Client: The target is a salivary lipocalin from Ixodes.

Target sequence: MQRTCLLVVTTWFFGVTRIKCDGHIPVEDDPQYSEFQHPEKLLGGTETYYMMYRTYHTGSTIRCISSTVLCTYGNGTYLNRFGARLTNSTIAFDLPVALTTTEGHNTPNAMLHKTSPVDKNDTLFILMYLEPNRTCAVLRVPSEKNGCSLFVQEKFADEKVPTKCADIYRNNCPNVTNILYESSCRNKTREST

Starting minibinder: QSFADMSPAMQKLVRALAKKMKAGGEVDLQELLAEHPDEEAQKDFMSLLFDVNARVVEELAAQ

Folding the sequences together gives this model.
């Protein structure tokens, strides 16, 4: 017997939860995960995060993608320094990041920012999971075919990816892993030999 | 894509990046782009860096 899709709507003081076909809810919209989905906590420090891997742009040779909060404007916007390694040098650019709220959420759960200085439009990055100690985070990128990226703080980037972030990625993201991090990323200028 | 096939504005951008790479340290990409305001060249240049392959810049920087 095949399952039928059920739409369950409860409209009481305690909230409304929608159940999709087969009862599956994306983790980014799962109320049980809402406490891990506060991007102001991710942006609340000045630690550098490295993108360890992502599901998208698998043909790219770019490595060592990083982000660091430089300051806050105090209105839910921040200035972040984005870095990447080009051959033997780190290139960097500073772009604003804005908190935003996606449908079904009542507090900010996502970020809007450009991915290069020449982009005209922002890209939406939804926080799927932030470790309470802020060591790692997993982002959904709807515009990249609902792809994902996983970030780890610089000082932990040479260690095993924390199990919970790795599990969130594996269980909720396209089955692709394009690795961008290597230990040489923490040397801002990589030299031959 | 070879250097010779690039527009003159894009060639200037690629040479400027190569010069900054030779100087060492971190390259401020916003400063570089502000010095070369041709939007078409900027778009092609950013695509070269992030989506394709910046080997041509590496070769120039090594000279």
């Amino acid at each position: 017997m095949q399952r039928t899709c059920l739409l369950v709507v409860t409209t009481w003081f305690f909230g409304v939860t929608r159940i999709k076909c087969d009862g599956h809810i994306p983790v980014e919209d799962d109320p049980q995960y809402s406490e891990f989905q506060h991007p102001e906590k991710l942006l609340g420090g000045t630690e550098t995060y490295y993108m360890m891997y992502r599901t998208y742009h698998t043909g790219s040779t770019i490595r060592c993608i990083s982000s660091t909060v430089l300051c806050t404007y105090g209105n839910g916007t921040y200035l972040n320094r984005f870095g990447a390694r080009l051959t033997n040098s780190t290139i960097a650019f500073d772009l604003p990041v804005a908190l935003t709220t996606t449908e079904g959420h009542n507090t900010p759960n996502a970020m809007l920012h450009k991915t290069s200085p020449v982009d005209k439009n922002d890209t939406l990055f939804i926080l799927m999971y932030l470790e309470p100690n802020r060591t790692c985070a997993v982002l959904r990128v709807p515009s990249e075919k609902n792809g994902c990226s996983l970030f780890v703080q610089e000082k932990f980037a040479d260690e095993k990816v924390p199990t919970k972030c790795a599990d969130i990625y594996r269980n909720n993201c396209p089955n692709v892993t394009n690795i961008l991090y290597e230990s040489s990323c923490r040397n801002k200028t990589r030299e031959s030999t | 894509q070879s250097f010779a096939d690039m527009s003159p504005a894009m060639q200037k951008l690629v040479r400027a990046l190569a010069k900054k790479m030779k100087a060492g340290g971190e390259v401020d990409l916003q400063e570089l782009l502000a010095e070369h305001p041709d939007e078409e060249a900027q778009k092609d240049f950013m695509s070269l860096l992030f989506d394709v392959n910046a080997r041509v810049v590496e070769e120039l920087a090594a000279q």

Consultant: All structures and binding effects here come from computation rather than measurement.

Client: What does the binder edit Leu33Val + Glu39Lys + Ala54Tyr do in the first round?

Consultant: It is predicted to diminish binding greatly. Originally, Leu33 rests against target Pro117, Ala54 against target Leu86, and Glu39 forms a salt bridge with target Lys120. The variant cannot be placed reliably. Charge repulsion or crowding could contribute, but no single edit can be blamed.

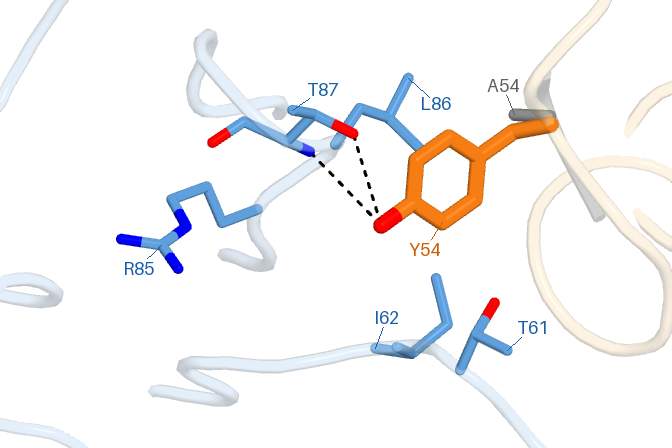
Ala54Tyr, with the old side chain gray, the new one orange, and target residues including Thr61, Leu86 and Thr87 blue. In every panel, a dashed line is a polar contact in that particular model; the discussion ignores those that don't recur across predictions.

Client: What about Val27Trp?

Consultant: Predicted affinity decreases. Val27, in a binder loop, pairs its backbone with target strand residues Thr90 and Ala92 and touches Ile91. Tryptophan keeps these contacts and adds a hydrogen bond to target Ser89, but binder Phe50 loses its backbone bond to target Ser60. The bulk may shift the fit elsewhere.

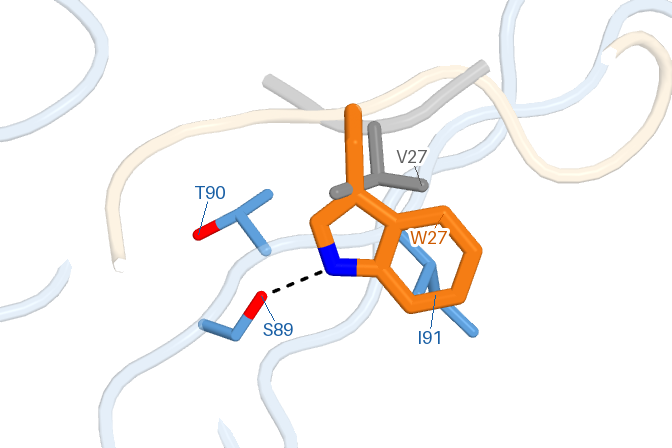
Val27Trp beside target Ser89, Thr90 and Ile91.

Client: And Asn53Thr?

Consultant: The ranking is essentially unchanged, so the starting design remains the parent sequence. This loop asparagine only grazes target Thr61, and threonine makes no lasting contact. Binder Phe50 switches its backbone hydrogen bond from target Ser60 to Thr61 and leaves target Phe93.

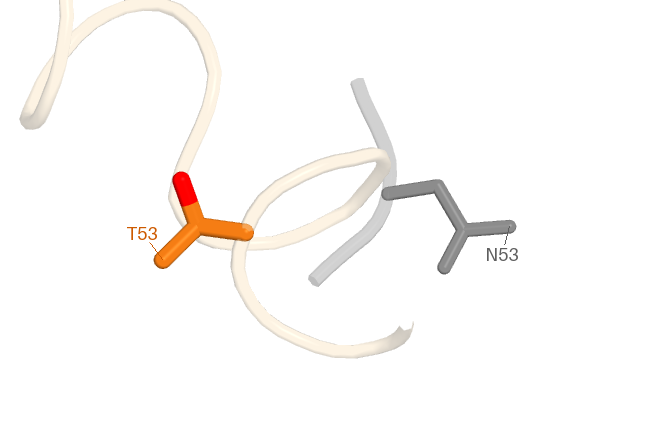
Asn53Thr, with the old binder overlaid on the new pose and no target residue close enough to draw.

Client: How does Gln30Lys fare?

Consultant: It ranks far lower. Gln30, in the binder's second helix, lies against target Phe93, Asp94 and Pro117 and hydrogen-bonds to the Asp94 backbone. Lysine yields no dependable pose, suggesting that the neutral amide fits in a way a longer, charged side chain cannot, despite the nearby aspartate.

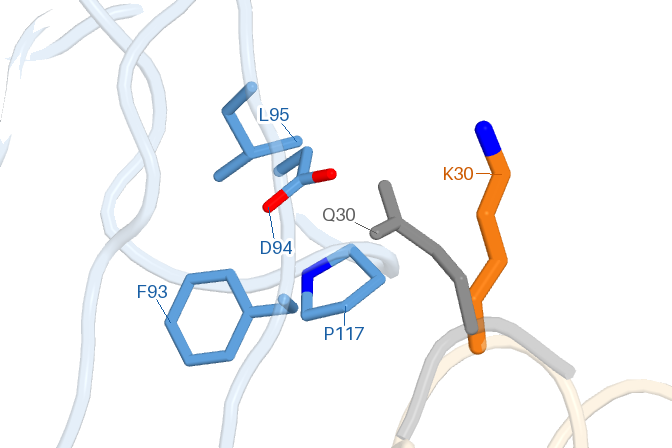
Gln30Lys with target Phe93, Asp94, Leu95 and Pro117.

Client: What happens with Asp51Tyr?

Consultant: It is predicted to boost binding and joins the parent sequence. Asp51, in the binder's third helix, has no steady partner, whereas tyrosine lies against target His57 and hydrogen-bonds to Thr115. Its ring and hydroxyl plausibly supply reach that aspartate lacks. Binder Leu33 and Gln42 also gain contact with target Val118.

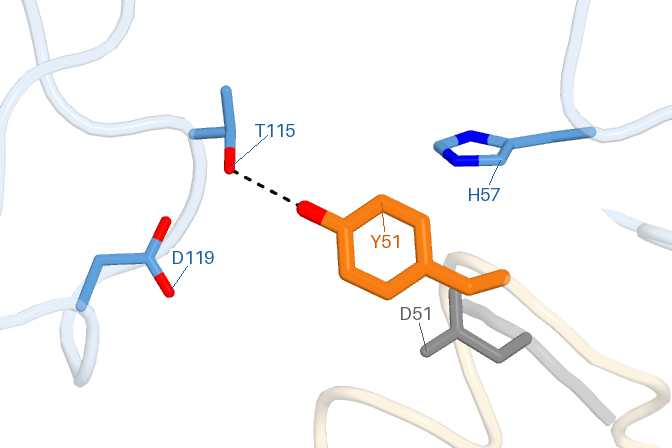
Asp51Tyr with target His57, Thr115 and Asp119.

Client: What does Glu58Gly change?

Consultant: Predicted affinity holds about level, and the edit is not kept. Glu58, in the binder's fourth helix, contacts target Leu86 and Thr87, while glycine merely brushes Thr87. That packing seems to contribute little in this parent sequence.

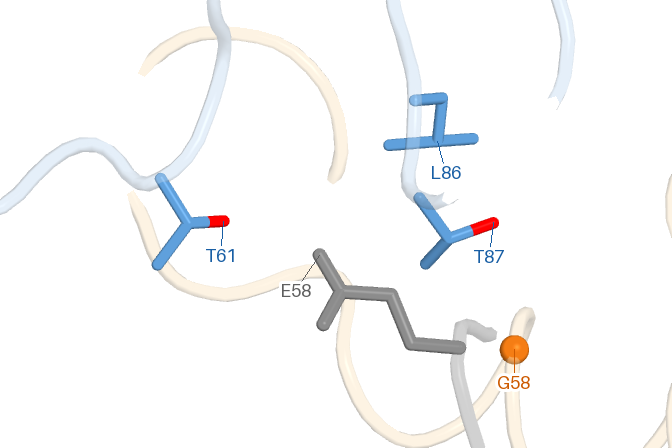
Glu58Gly with target Thr61, Leu86 and Thr87.

Client: How about Leu29Val + Glu39Met + Ala54Gln?

Consultant: The modelled interface deteriorates sharply. In the parent sequence, Leu29 pairs its backbone with target Ala92 and contacts Phe93 and Pro117. Binder Glu39 just reaches target Lys120, and binder Ala54 meets target Thr61 and Leu86. No trustworthy pose emerges for the variant. Shortening the leucine might cost hydrophobic packing, but these edits cannot be separated.

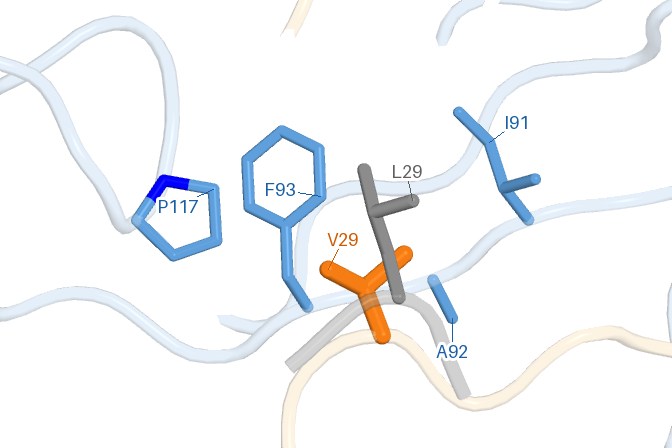
Leu29Val with target Ile91, Ala92, Phe93 and Pro117.

Client: And Tyr51Gln?

Consultant: This is predicted to weaken binding, so tyrosine stays. Glutamine still touches target His57 but lacks the hydrogen bond to Thr115. Since aspartate also trails tyrosine, a polar group alone seems insufficient, and the rigid ring may be what positions the hydroxyl.

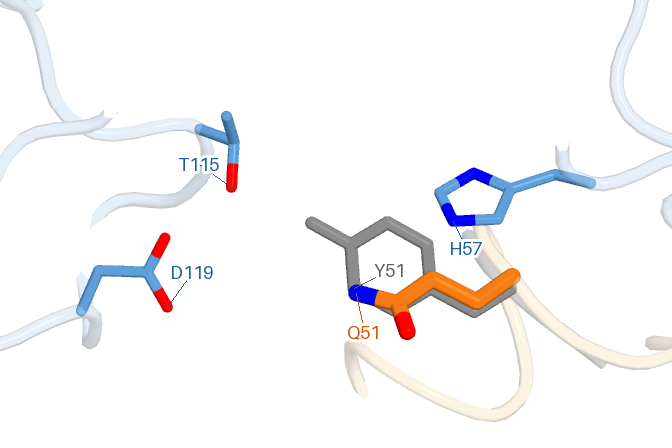
Tyr51Gln with target His57, Thr115 and Asp119.

Client: Where does Gly25Asp rank?

Consultant: About level with the parent sequence, which is retained. This loop glycine skims target Thr90, and aspartate skims Ser89 instead. The added charge apparently finds no useful partner.

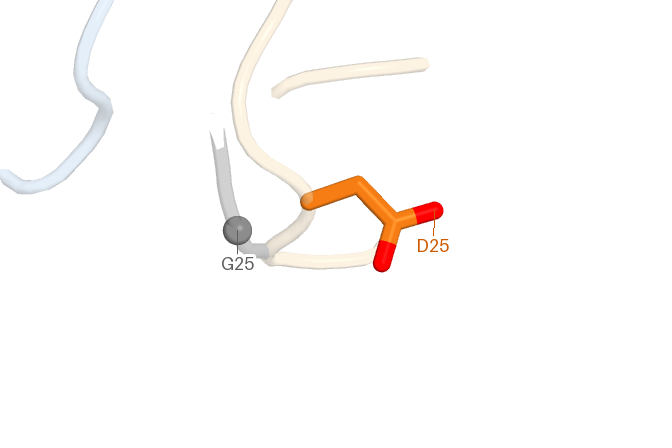
Gly25Asp, with no target residue near enough to show.

Client: What comes of Val52Gly?

Consultant: Predicted affinity increases, and the edit is carried forward. Valine only brushes the target loop at Gly59, Ser60 and Thr61, while glycine makes a backbone-to-backbone hydrogen bond with Thr61. Lacking a side chain, it probably lets the loops approach more closely. Binder Phe50 also gains a backbone bond to target Arg54 and contact with Ala84, while leaving Ser116.

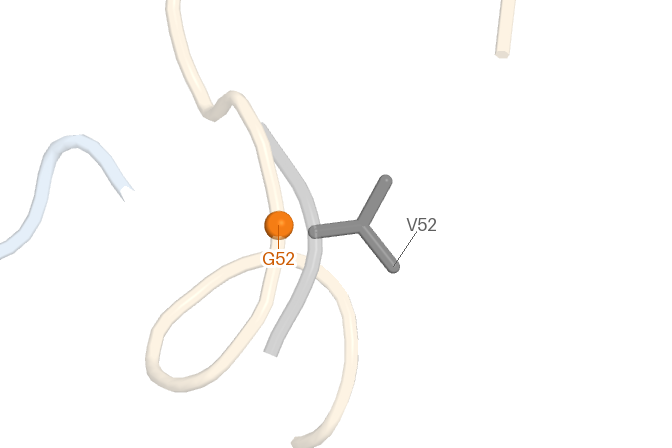
Val52Gly, with no target residue within drawing range.

Client: What is the effect of Glu58Tyr?

Consultant: It ranks lower. Glutamate now hydrogen-bonds to target Thr87, whereas tyrosine lies against Leu86 and Thr87 without that bond. Binder Phe50 also loses its new contacts with target Arg54 and Ala84. Because glycine is tolerated here in an earlier round, the ring's bulk may matter more than the missing glutamate.

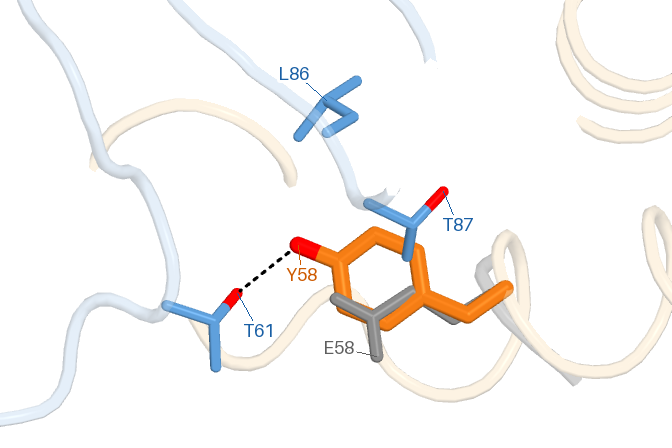
Glu58Tyr with target Thr61, Leu86 and Thr87.

Client: How does Leu48Met + Arg55Ser + Val56Pro do?

Consultant: The modelled interface improves, and all three enter the parent sequence. The contacts do not explain why. Both before and after, binder positions 48 and 56 have no stable target partner, and position 55 only grazes target Thr61. Proline might help set the start of the fourth helix, but no edit is isolated.

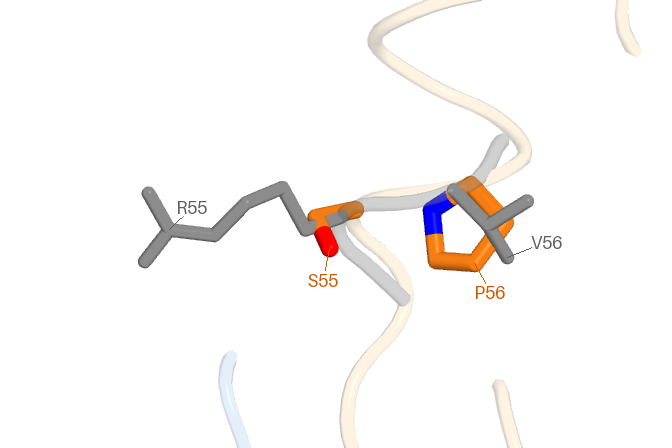
Arg55Ser + Val56Pro, with no target residue close enough to appear.

Client: What about Val27Leu?

Consultant: Predicted affinity decreases steeply. Leucine preserves the backbone pairing with target Thr90 and Ala92 and the contact with Ile91, and also reaches Ser89. However, binder Met46 loses target Phe93, and binder Phe50 loses its bond to target Arg54. As with tryptophan, a larger residue seems to disturb distant contacts. Compact, beta-branched valine is also well suited to strand pairing.

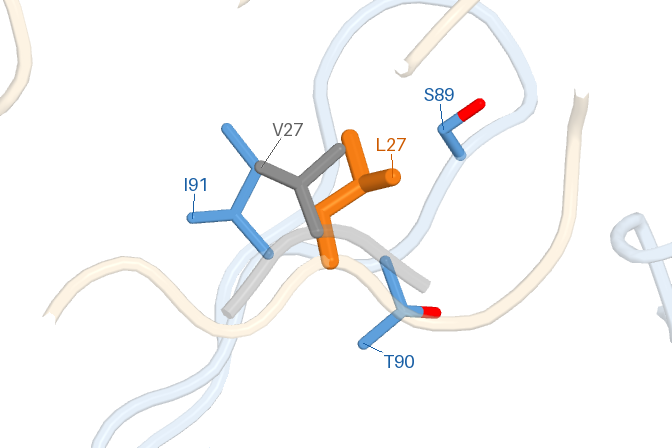
Val27Leu beside target Ser89, Thr90 and Ile91.

Client: And Leu49Trp?

Consultant: It is predicted to weaken binding substantially. Leu49, in the binder's third helix, lightly touches target Ile62, Leu86 and Ile91. Tryptophan sits more fully against Leu86 and Ile91, but binder Met21, Leu33 and Met46 lose target Leu86, Val118 and Phe93, respectively. The large ring may gain its place by displacing other hydrophobic contacts.

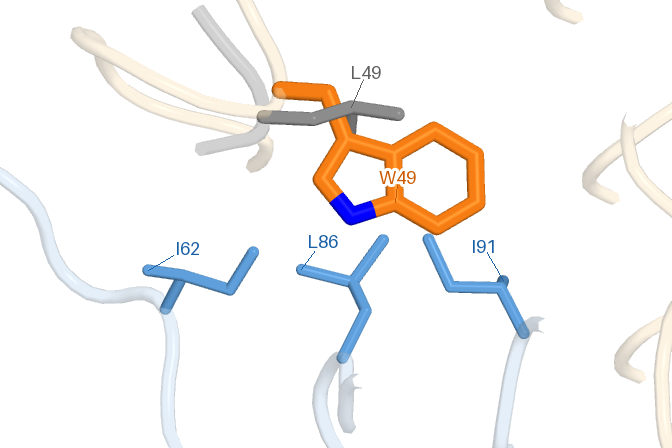
Leu49Trp with target Ile62, Leu86 and Ile91.

Client: What does Asn53Thr do in the current parent sequence?

Consultant: This time it ranks far lower. Asn53 now rests against target Thr61, which threonine hardly reaches. Binder Met46 also loses target Phe93, and binder Phe50 loses target Ala84. The intervening edits have probably reseated the loop, giving asparagine a role it lacks in the starting design.

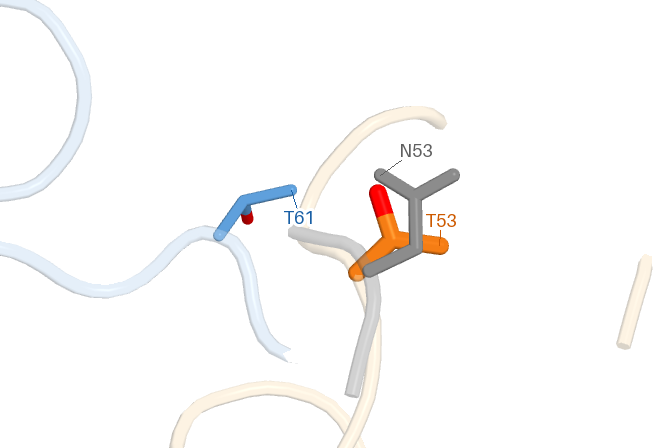
Asn53Thr beside target Thr61.

Client: How does Ala23Lys compare?

Consultant: Predicted binding barely changes, and alanine stays. Neither residue, in the binder's first helix, makes sustained target contact, which probably explains the tolerance for added length and charge.

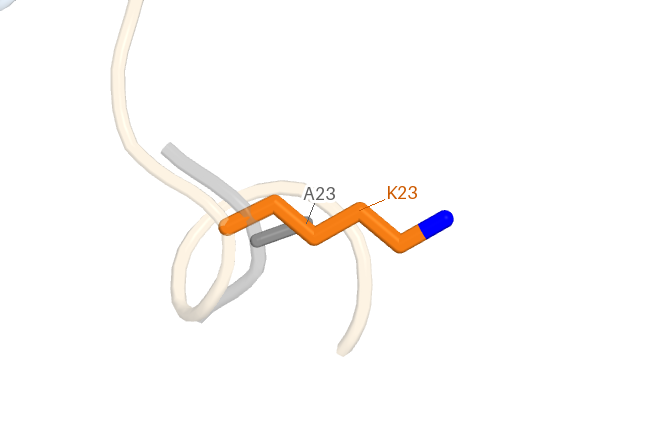
Ala23Lys, with no target residue near enough to draw.

Client: Which design is best overall?

Consultant: The one carrying Leu48Met + Asp51Tyr + Val52Gly + Arg55Ser + Val56Pro. It ranks far higher than the start, and its interface is predicted with confidence.

Final sequence: QSFADMSPAMQKLVRALAKKMKAGGEVDLQELLAEHPDEEAQKDFMSMLFYGNASPVEELAAQ

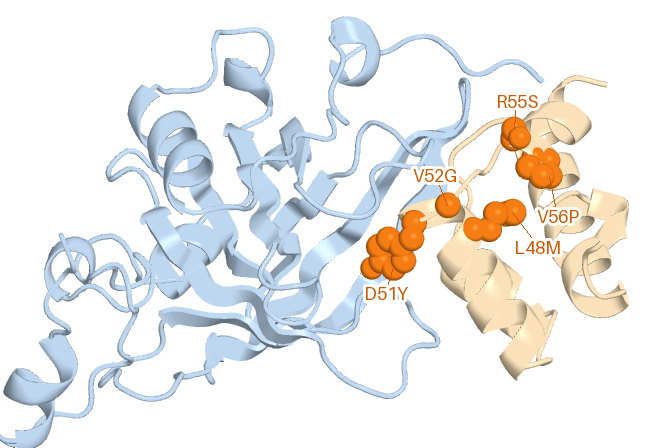
The final complex, with the target pale blue, the binder pale orange, and side chains that differ from the start as orange spheres.

Client: What does this target want from a binder?

Consultant: The predictions favor backbone pairing with the target strand at Thr90 and Ala92, supplied by a compact binder Val27 and by Leu29. Beside them, the neutral amide of Gln30 suits the surface around target Asp94. Hydrophobic binder residues Leu29, Met46 and Phe50 cover the patch around target Ile91 and Phe93. At the flanks, binder Met21 meets target Leu86, binder Leu33 meets target Pro117 and Val118, and binder Glu39 pairs with target Lys120. These hydrophobic and charged roles rest on the modelled structure, since none of those residues is edited alone.

Toward the target's loops, the predictions favor tyrosine at binder position 51, reaching target His57 and Thr115, followed by glycine and asparagine against target Thr61. Binder Met48, Ser55 and Pro56 are supported only as a group.

They disfavor lysine at binder position 30, larger residues at 27, and bulky rings at 49 and 58. Extra local contact can come at the expense of the wider fit, and an edit tolerated in one parent sequence can be costly in another.